Replacements in a nanobody against acyl carrier protein

The target is a bacterial acyl carrier protein.

Target sequence: MSDLKYELKKLIIEECEKDCKIEDIKDDEPLFGPDSVLELDSMDALQISMAIHKKYGLKTTDSKELRKIMESINTMEEYLRNNA

Starting nanobody, numbered sequentially rather than by an antibody scheme: QVQLQESGGGLVQPGGSLRLSCAASGFPISFFQMSWVRQAPGEGREWVSYIIVVLDLKYYADSVKGRFTIARDNVKNTLYLLMDSLKSDDTAVYYCARKTKSTRGSTDGDDADVWGQGTQVTVSS

The two are predicted to dock like this:
């Protein structure tokens, strides 16, 4: 697992106060929706967005863009590598 | 202070359409997961649809998929349920609800902490 993927999983667990281990989060699983393990909500999405901005300097306010970025750990990593 | 108020229910013929509204006050819906839940007489509550508002991510129960559309208007702080092709099985009291933020660190699942009073939808056959 890449250092960036590890850091993203850690960030999600810490910011959203999830009761799970980093290894419980699969790279390609959906982060949102009824089939997701984490079951993230709107507040979680906002908190993750703010934490990514603080740590990596990225900002986006567009709902459509955020939705694409936050589909999975893989999509978040790809976005950060292409835009950091 | 925090309040949800539904409107738009009524009596409609099979195959008809209705639009339900849920006006939220005391909080911005954009921070929350908002849902429609219905309850037919003598039955438990059945989730109908929910939206992760900030992402505009929409989910539907299989029983309403393709017929119902959830929508929001962040400026009016209002949630909608557009119901098309109504069937007698859709007869129920429809509630608007806000998912509780207390799900952090909880394994209990999806408790709603704010509910509307409900609006009756009756599809006469």
């Amino acid at each position: 697992m890449s250092d960036l993927k590890y850091e993203l999983k850690k960030l999600i667990i810490e910011e959203c106060e999830k009761d799970c281990k980093i290894e419980d989060i699969k790279d390609d699983e959906p982060l949102f929706g009824p089939d997701s393990v984490l079951e993230l909500d709107s507040m979680d999405a906002l908190q993750i967005s703010m934490a990514i901005h603080k740590k990596y300097g990225l900002k986006t306010t567009d709902s459509k863009e955020l939705r694409k970025i936050m589909e999975s750990i893989n999509t978040m990593e790809e976005y950060l590598r292409n835009n950091a | 202070q925090v309040q949800l108020q539904e409107s738009g229910g009524g009596l409609v013929q099979p195959g008809g359409s209705l639009r339900l509204s849920c006006a939220a006050s005391g909080f911005p819906i954009s921070f929350f997961q908002m849902s429609w839940v219905r309850q037919a007489p003598g039955e438990g509550r059945e989730w109908v649809s929910y939206i992760i508002v900030v992402l505009d991510l929409k989910y539907y129960a299989d029983s309403v998929k393709g017929r119902f559309t959830i929508a929001r208007d962040n400026v009016k702080n209002t949630l909608y349920l557009l119901m098309d092709s109504l069937k007698s099985d859709d007869t129920a009291v429809y509630y608007c609800a806000r998912k509780t933020k207390s799900t952090r660190g909880s394994t209990d699942g999806d408790d709603a902490d704010v509910w509307g009073q409900g609006t009756q939808v009756t599809v006469s056959s």

All structures and outcomes here are computed predictions, plausible but not verified by measurement.

The first trial makes the replacement Y59->M in the starting binder, our initial reference. Y59, in CDR2, rests against target loop residues G33 and P34. The replacement weakens predicted binding. The variant has no reliable pose, but a flexible methionine may cover this loop less well than a flat ring.

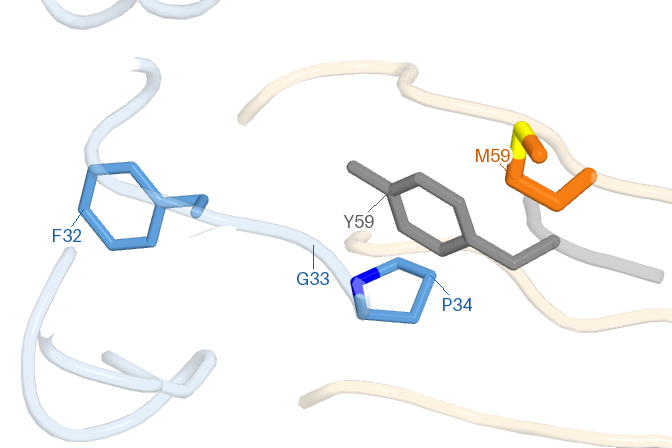
Y59->M near target F32, G33 and P34, with the old side chain gray, the new one orange and target residues blue. The close-ups each come from a single predicted structure, whose polar contacts are dashed; the discussion ignores those that don't recur across predictions.

Y59->I puts a branched side chain in place of the same ring over target G33 and P34. In a word, the prediction is worse. The pose is again uncertain, though the result suggests that hydrophobicity alone is not enough.

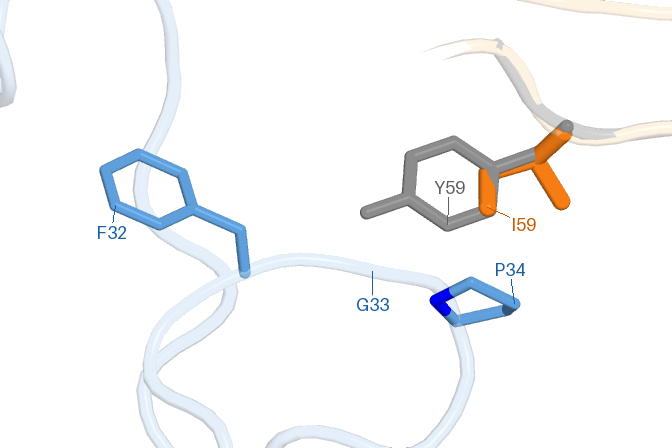
Y59->I overlaid on the reference pose, near target F32, G33 and P34.

Y59->H offers target G33 and P34 a smaller, more polar ring. This binder is predicted to underperform the reference and cannot be placed with confidence. Together, these variants suggest that the loop prefers tyrosine's broad face, and Y59 stays.

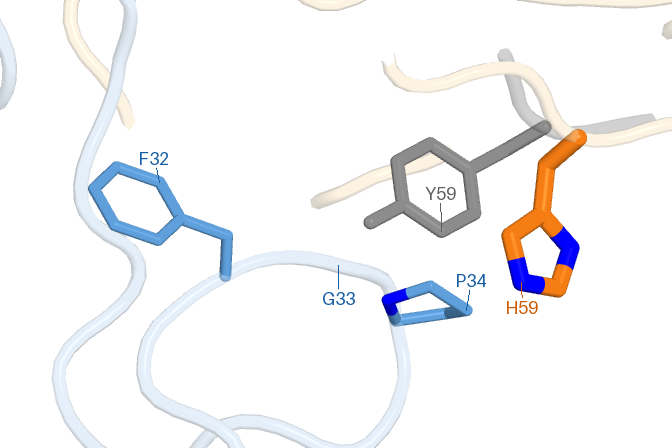
Y59->H near target F32, G33 and P34.

K101->R changes a CDR3 lysine that only grazes target M43. The computed verdict is strongly stabilizing for binding, and the variant becomes the reference. R101 packs against target D41 and M43 and forms salt bridges with D41 and D44, while binder Y50 gains contact with target G33. Since both side chains are positive, the gain probably comes from arginine's reach and its broad guanidinium group, which can engage two carboxylates at once.

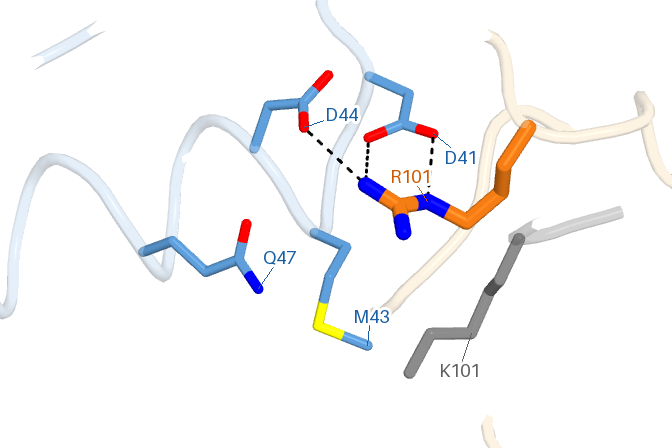
K101->R near target D41, M43, D44 and Q47.

R104->N removes a CDR3 charge that brushes target D19. Predicted binding moves in neither direction, so the reference stands. N104 makes equally faint contact, suggesting that this position contributes little.

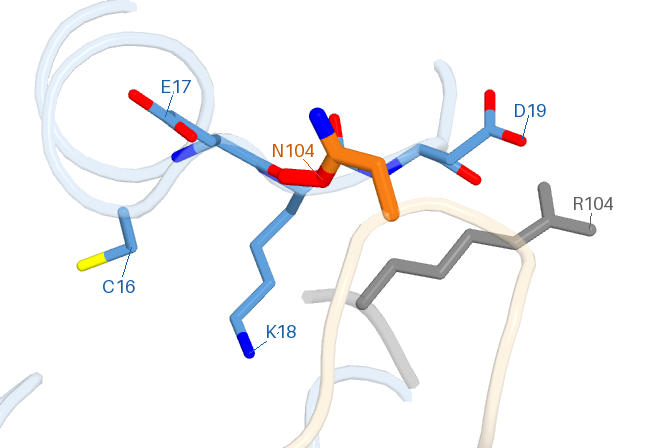
R104->N near target C16, E17, K18 and D19, with the old binder overlaid on the new pose.

F31->I/I52->L alters two loops. In CDR1, F31 lies against target helix residues M43 and L46 and shares a backbone hydrogen bond with M43. In CDR2, I52 touches target F32, D41 and S42. Modelled binding deteriorates versus the reference. I31 keeps the packing but loses the hydrogen bond, L52 loses target S42, and binder Y50 loses target G33. Either change of shape could be responsible.

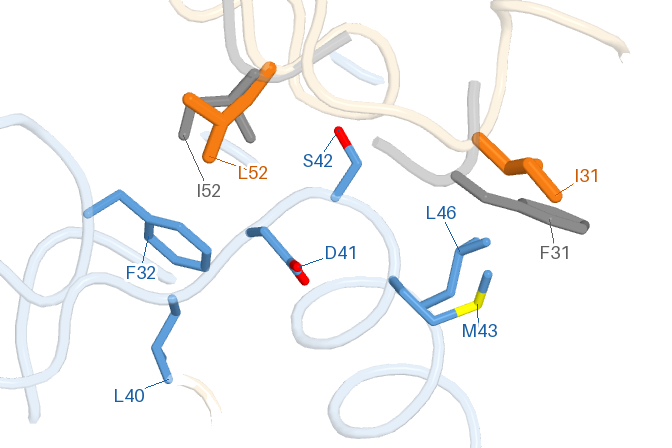
F31->I/I52->L near target F32, D41, S42, M43 and L46.

F31->L/I52->L/L57->R changes those same two contact residues along with L57 in CDR2, which leans on target F32 and R67. The combination greatly weakens predicted binding and yields no dependable pose. Placing an arginine beside target R67 may cause repulsion, but its effect cannot be separated from the others.

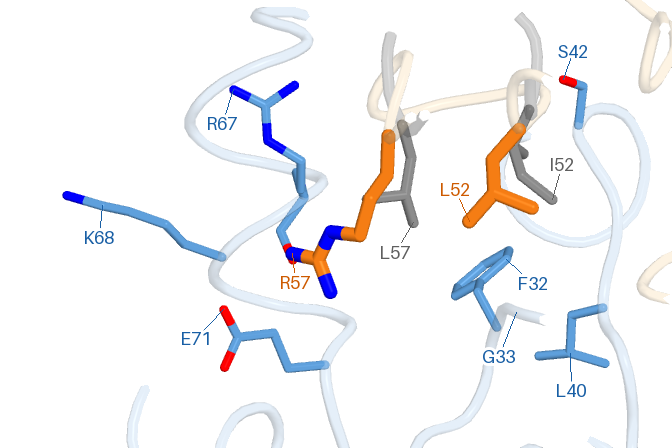
I52->L/L57->R overlaid on the reference pose, near target F32, S42 and R67.

F31->I/V54->L/T103->G spans all three CDRs. F31 covers target M43 and L46. V54 packs against target S42 and L46, with backbone hydrogen bonds to S42 and S63, and T103 skims target E17, K18 and D19. Summed up in a word, the prediction is better, and all three replacements enter the reference.

I31 keeps the packing without the backbone bond, L54 retains valine's contacts, and G103 has no steady partner. Binder S106 gains a hydrogen bond to target E39, while R101 loses its packing against target D41 but keeps both salt bridges. Glycine may let CDR3 settle differently, although no single replacement can take the credit.

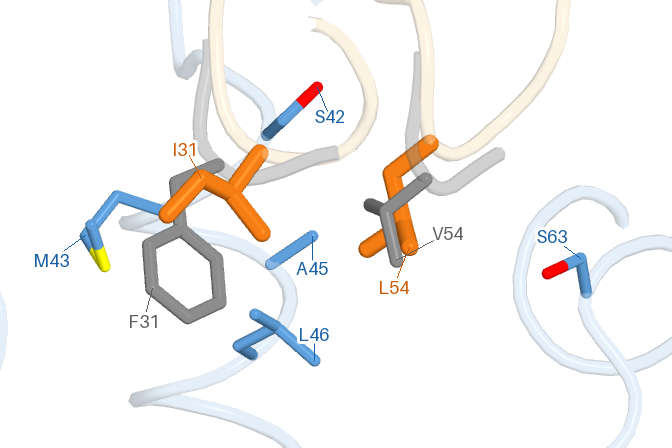
F31->I/V54->L near target S42, M43, A45, L46 and S63.

S30->T adds a methyl group to a CDR1 residue that lightly touches target S42. The binder carrying it is expected to match the reference, which keeps S30. T30 forms a backbone hydrogen bond to target S42, a reminder that an added contact need not bring a gain.

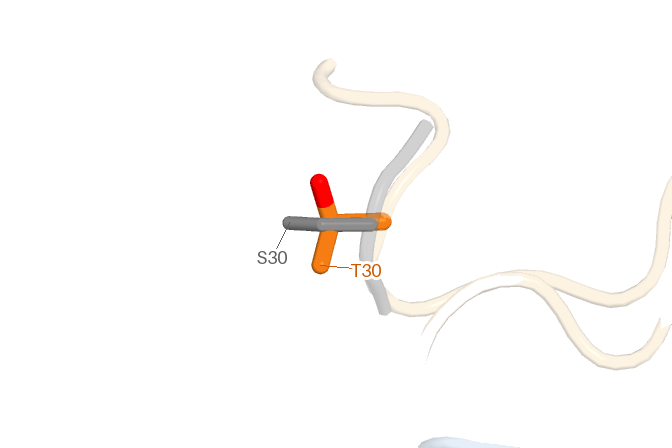
S30->T, with no target residue close enough to be drawn.

F32->T/Q33->R/R101->I changes CDR1 and CDR3. Binder F32 has a backbone hydrogen bond to target S42, Q33 grazes target D41, and R101 pairs with target D41 and D44 while touching M43. Predicted binding turns sharply downward, with no trustworthy pose. Isoleucine cannot form salt bridges, which is a likely cost, though the other replacements may contribute.

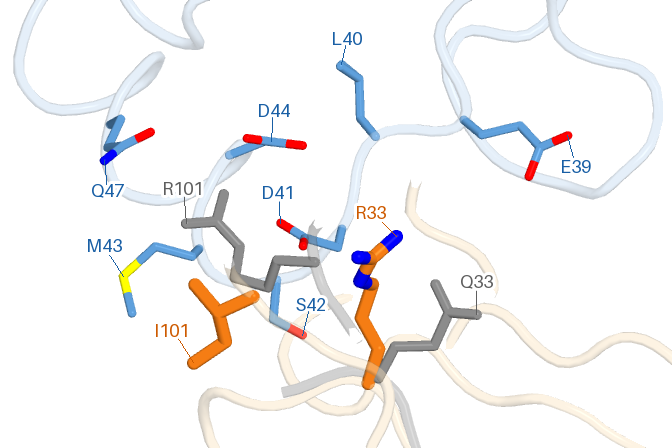
Q33->R/R101->I overlaid on the reference pose, near target D41, S42, M43 and D44.

F32->A/Y59->A removes two binder rings. F32 bonds through its backbone to target S42, and Y59 now covers target F32, G33 and P34. Computed binding deteriorates greatly. A32 keeps the backbone bond, but A59 reaches only P34. Contacts shift elsewhere too: binder I31 loses its packing against target M43 and Y50 loses target P34, while L54 gains target A45 and L66. Reduced cover of the target loop fits the earlier Y59 results, but the ring at binder position 32 may also matter.

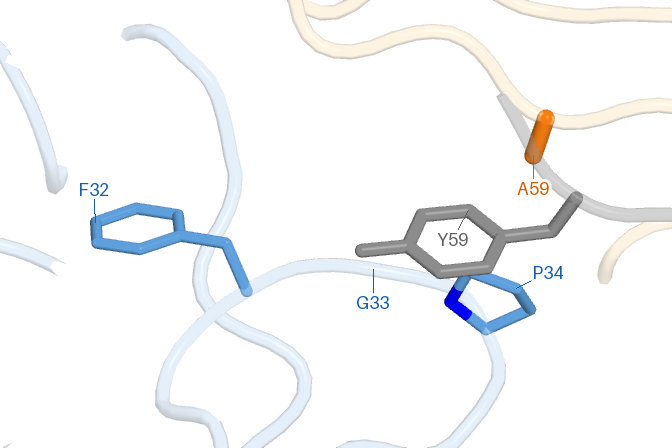
Y59->A near target F32, G33 and P34.

I52->R introduces a charge where isoleucine meets target F32, D41 and S42. It severely weakens predicted binding, and the variant's placement is unresolved. Despite the nearby acidic D41, this site probably suits a compact hydrophobic side chain better than a long, charged one.

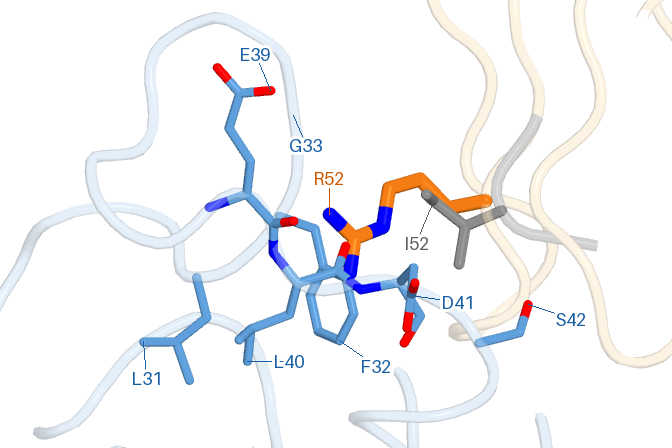
I52->R overlaid on the reference pose, near target F32, L40, D41 and S42.

I31->Y/Y50->I/L55->Y alters three packing residues. I31 touches target M43 and L46. In CDR2, Y50 meets target G33 and P34, while L55 sits among target F32, A45, L66 and R67, with a backbone bond to R67. In short, the prediction is much worse. No credible pose emerges to explain it, although tyrosine might crowd the largely hydrophobic site that L55 occupies.

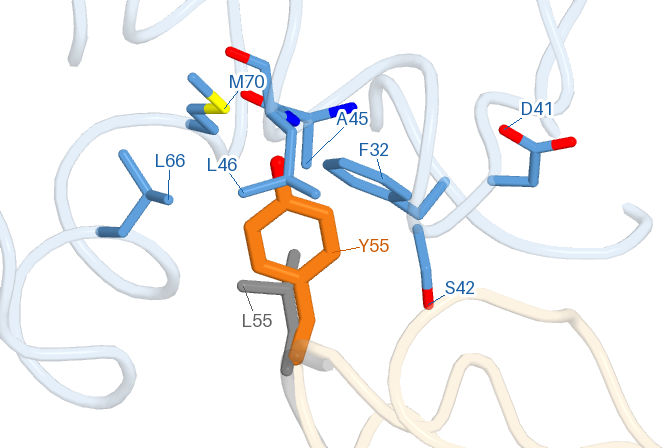
L55->Y overlaid on the reference pose, near target F32, A45, L46 and L66.

V53->H changes a CDR2 residue whose only contact is a backbone hydrogen bond to target S42. This binder is predicted to fall far short of the reference. H53 keeps that bond, but neighbouring L54 loses both its bond and its packing with S42, and I52 loses target D41. L54 gains target A45 and L66, and binder W47 gains target P34. The larger side chain may displace CDR2, so even a residue that makes only a backbone contact can matter.

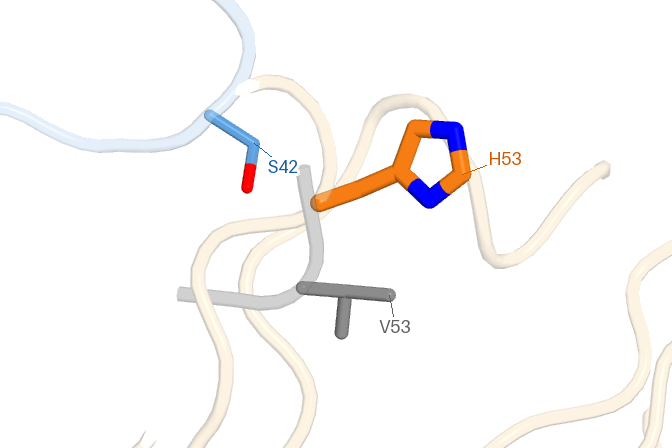
V53->H near target S42.

Q33->N/L54->V shortens two side chains. Q33 just reaches target D41, while L54 packs against target S42 and L46 and has backbone bonds to S42 and S63. The modelled verdict is stabilizing for binding, and both replacements join the reference.

N33 packs against target D41 and hydrogen bonds to the backbone of S42, and V54 keeps leucine's contacts. Binder S30 gains a backbone bond to target S42 as binder F32 loses one, and framework R72 bonds to target S63. Binder Y50 and I52 lose target G33 and D41, respectively. Asparagine's shorter reach may position its amide better, but the trial does not isolate it.

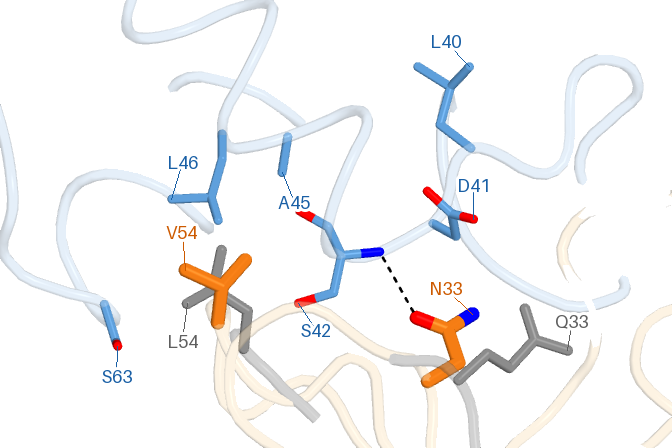
Q33->N/L54->V near target D41, S42, L46 and S63.

I31->F restores the starting ring. In this reference, I31 packs against target M43 and L46 and already has the backbone bond to M43. Predicted binding moves upward, making this the new reference. F31 has the same partners, so the contacts alone do not explain the gain, though its larger surface may cover them more fully.

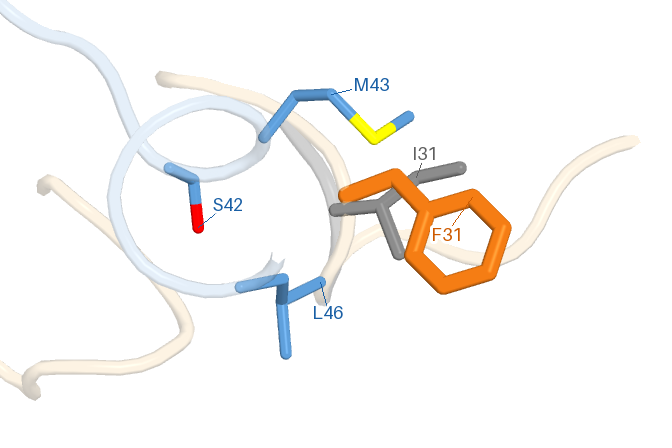
I31->F near target S42, M43 and L46.

I52->N/D56->W changes two CDR2 residues. I52 rests against target F32 and S42, and D56 makes a backbone hydrogen bond to target R67. Expected binding deteriorates steeply, and the pose is uncertain. Lost hydrophobic packing at position 52, added bulk at 56, or both could be the cause.

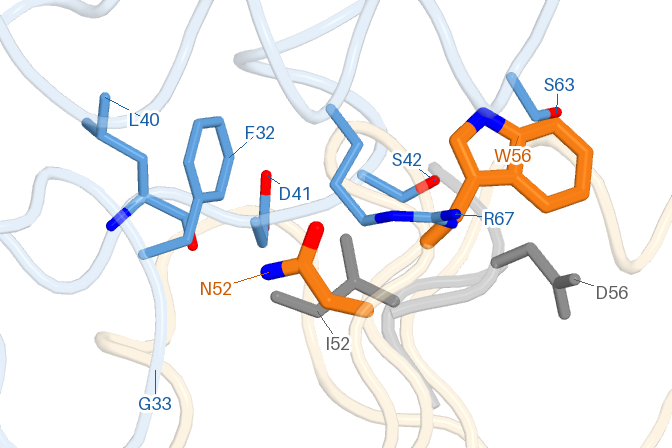
I52->N/D56->W overlaid on the reference pose, near target F32, S42, S63 and R67.

The best design overall carries Q33->N/K101->R/T103->G, with F31 and V54 back as they began. Its interface is confidently modelled, and it is predicted to bind far better than the start.

Final sequence: QVQLQESGGGLVQPGGSLRLSCAASGFPISFFNMSWVRQAPGEGREWVSYIIVVLDLKYYADSVKGRFTIARDNVKNTLYLLMDSLKSDDTAVYYCARKTRSGRGSTDGDDADVWGQGTQVTVSS

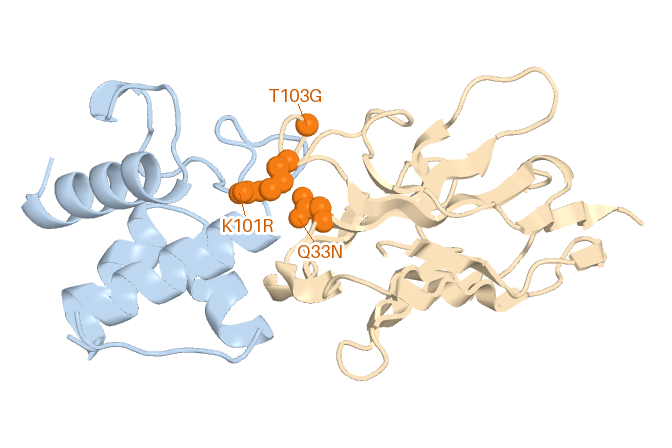
The final complex, with the target pale blue, the binder pale orange and side chains that differ from the start as orange spheres.

The predictions favor a binder that pairs charge with well-fitted hydrophobic packing. Arginine at binder position 101, bridging target D41 and D44, gives the clearest gain. Tyrosine at 59 suits target G33 and P34, and phenylalanine at 31 is preferred to isoleucine over target M43 and L46. Aliphatic side chains at 52, 54, 55 and 57 cover the patch around target F32, A45, L46, L66 and R67, while backbone hydrogen bonds hold target S42, M43, S63 and R67. A short amide at 33 and glycine at 103 are favored too, though only tested alongside other replacements.

The predictions argue against smaller side chains at binder position 59, arginine at 52 and histidine at 53. With less certainty, because the evidence comes from combined replacements, they also discourage losing the positive charge at 101, adding one at 57, or placing large rings at 55 and 56.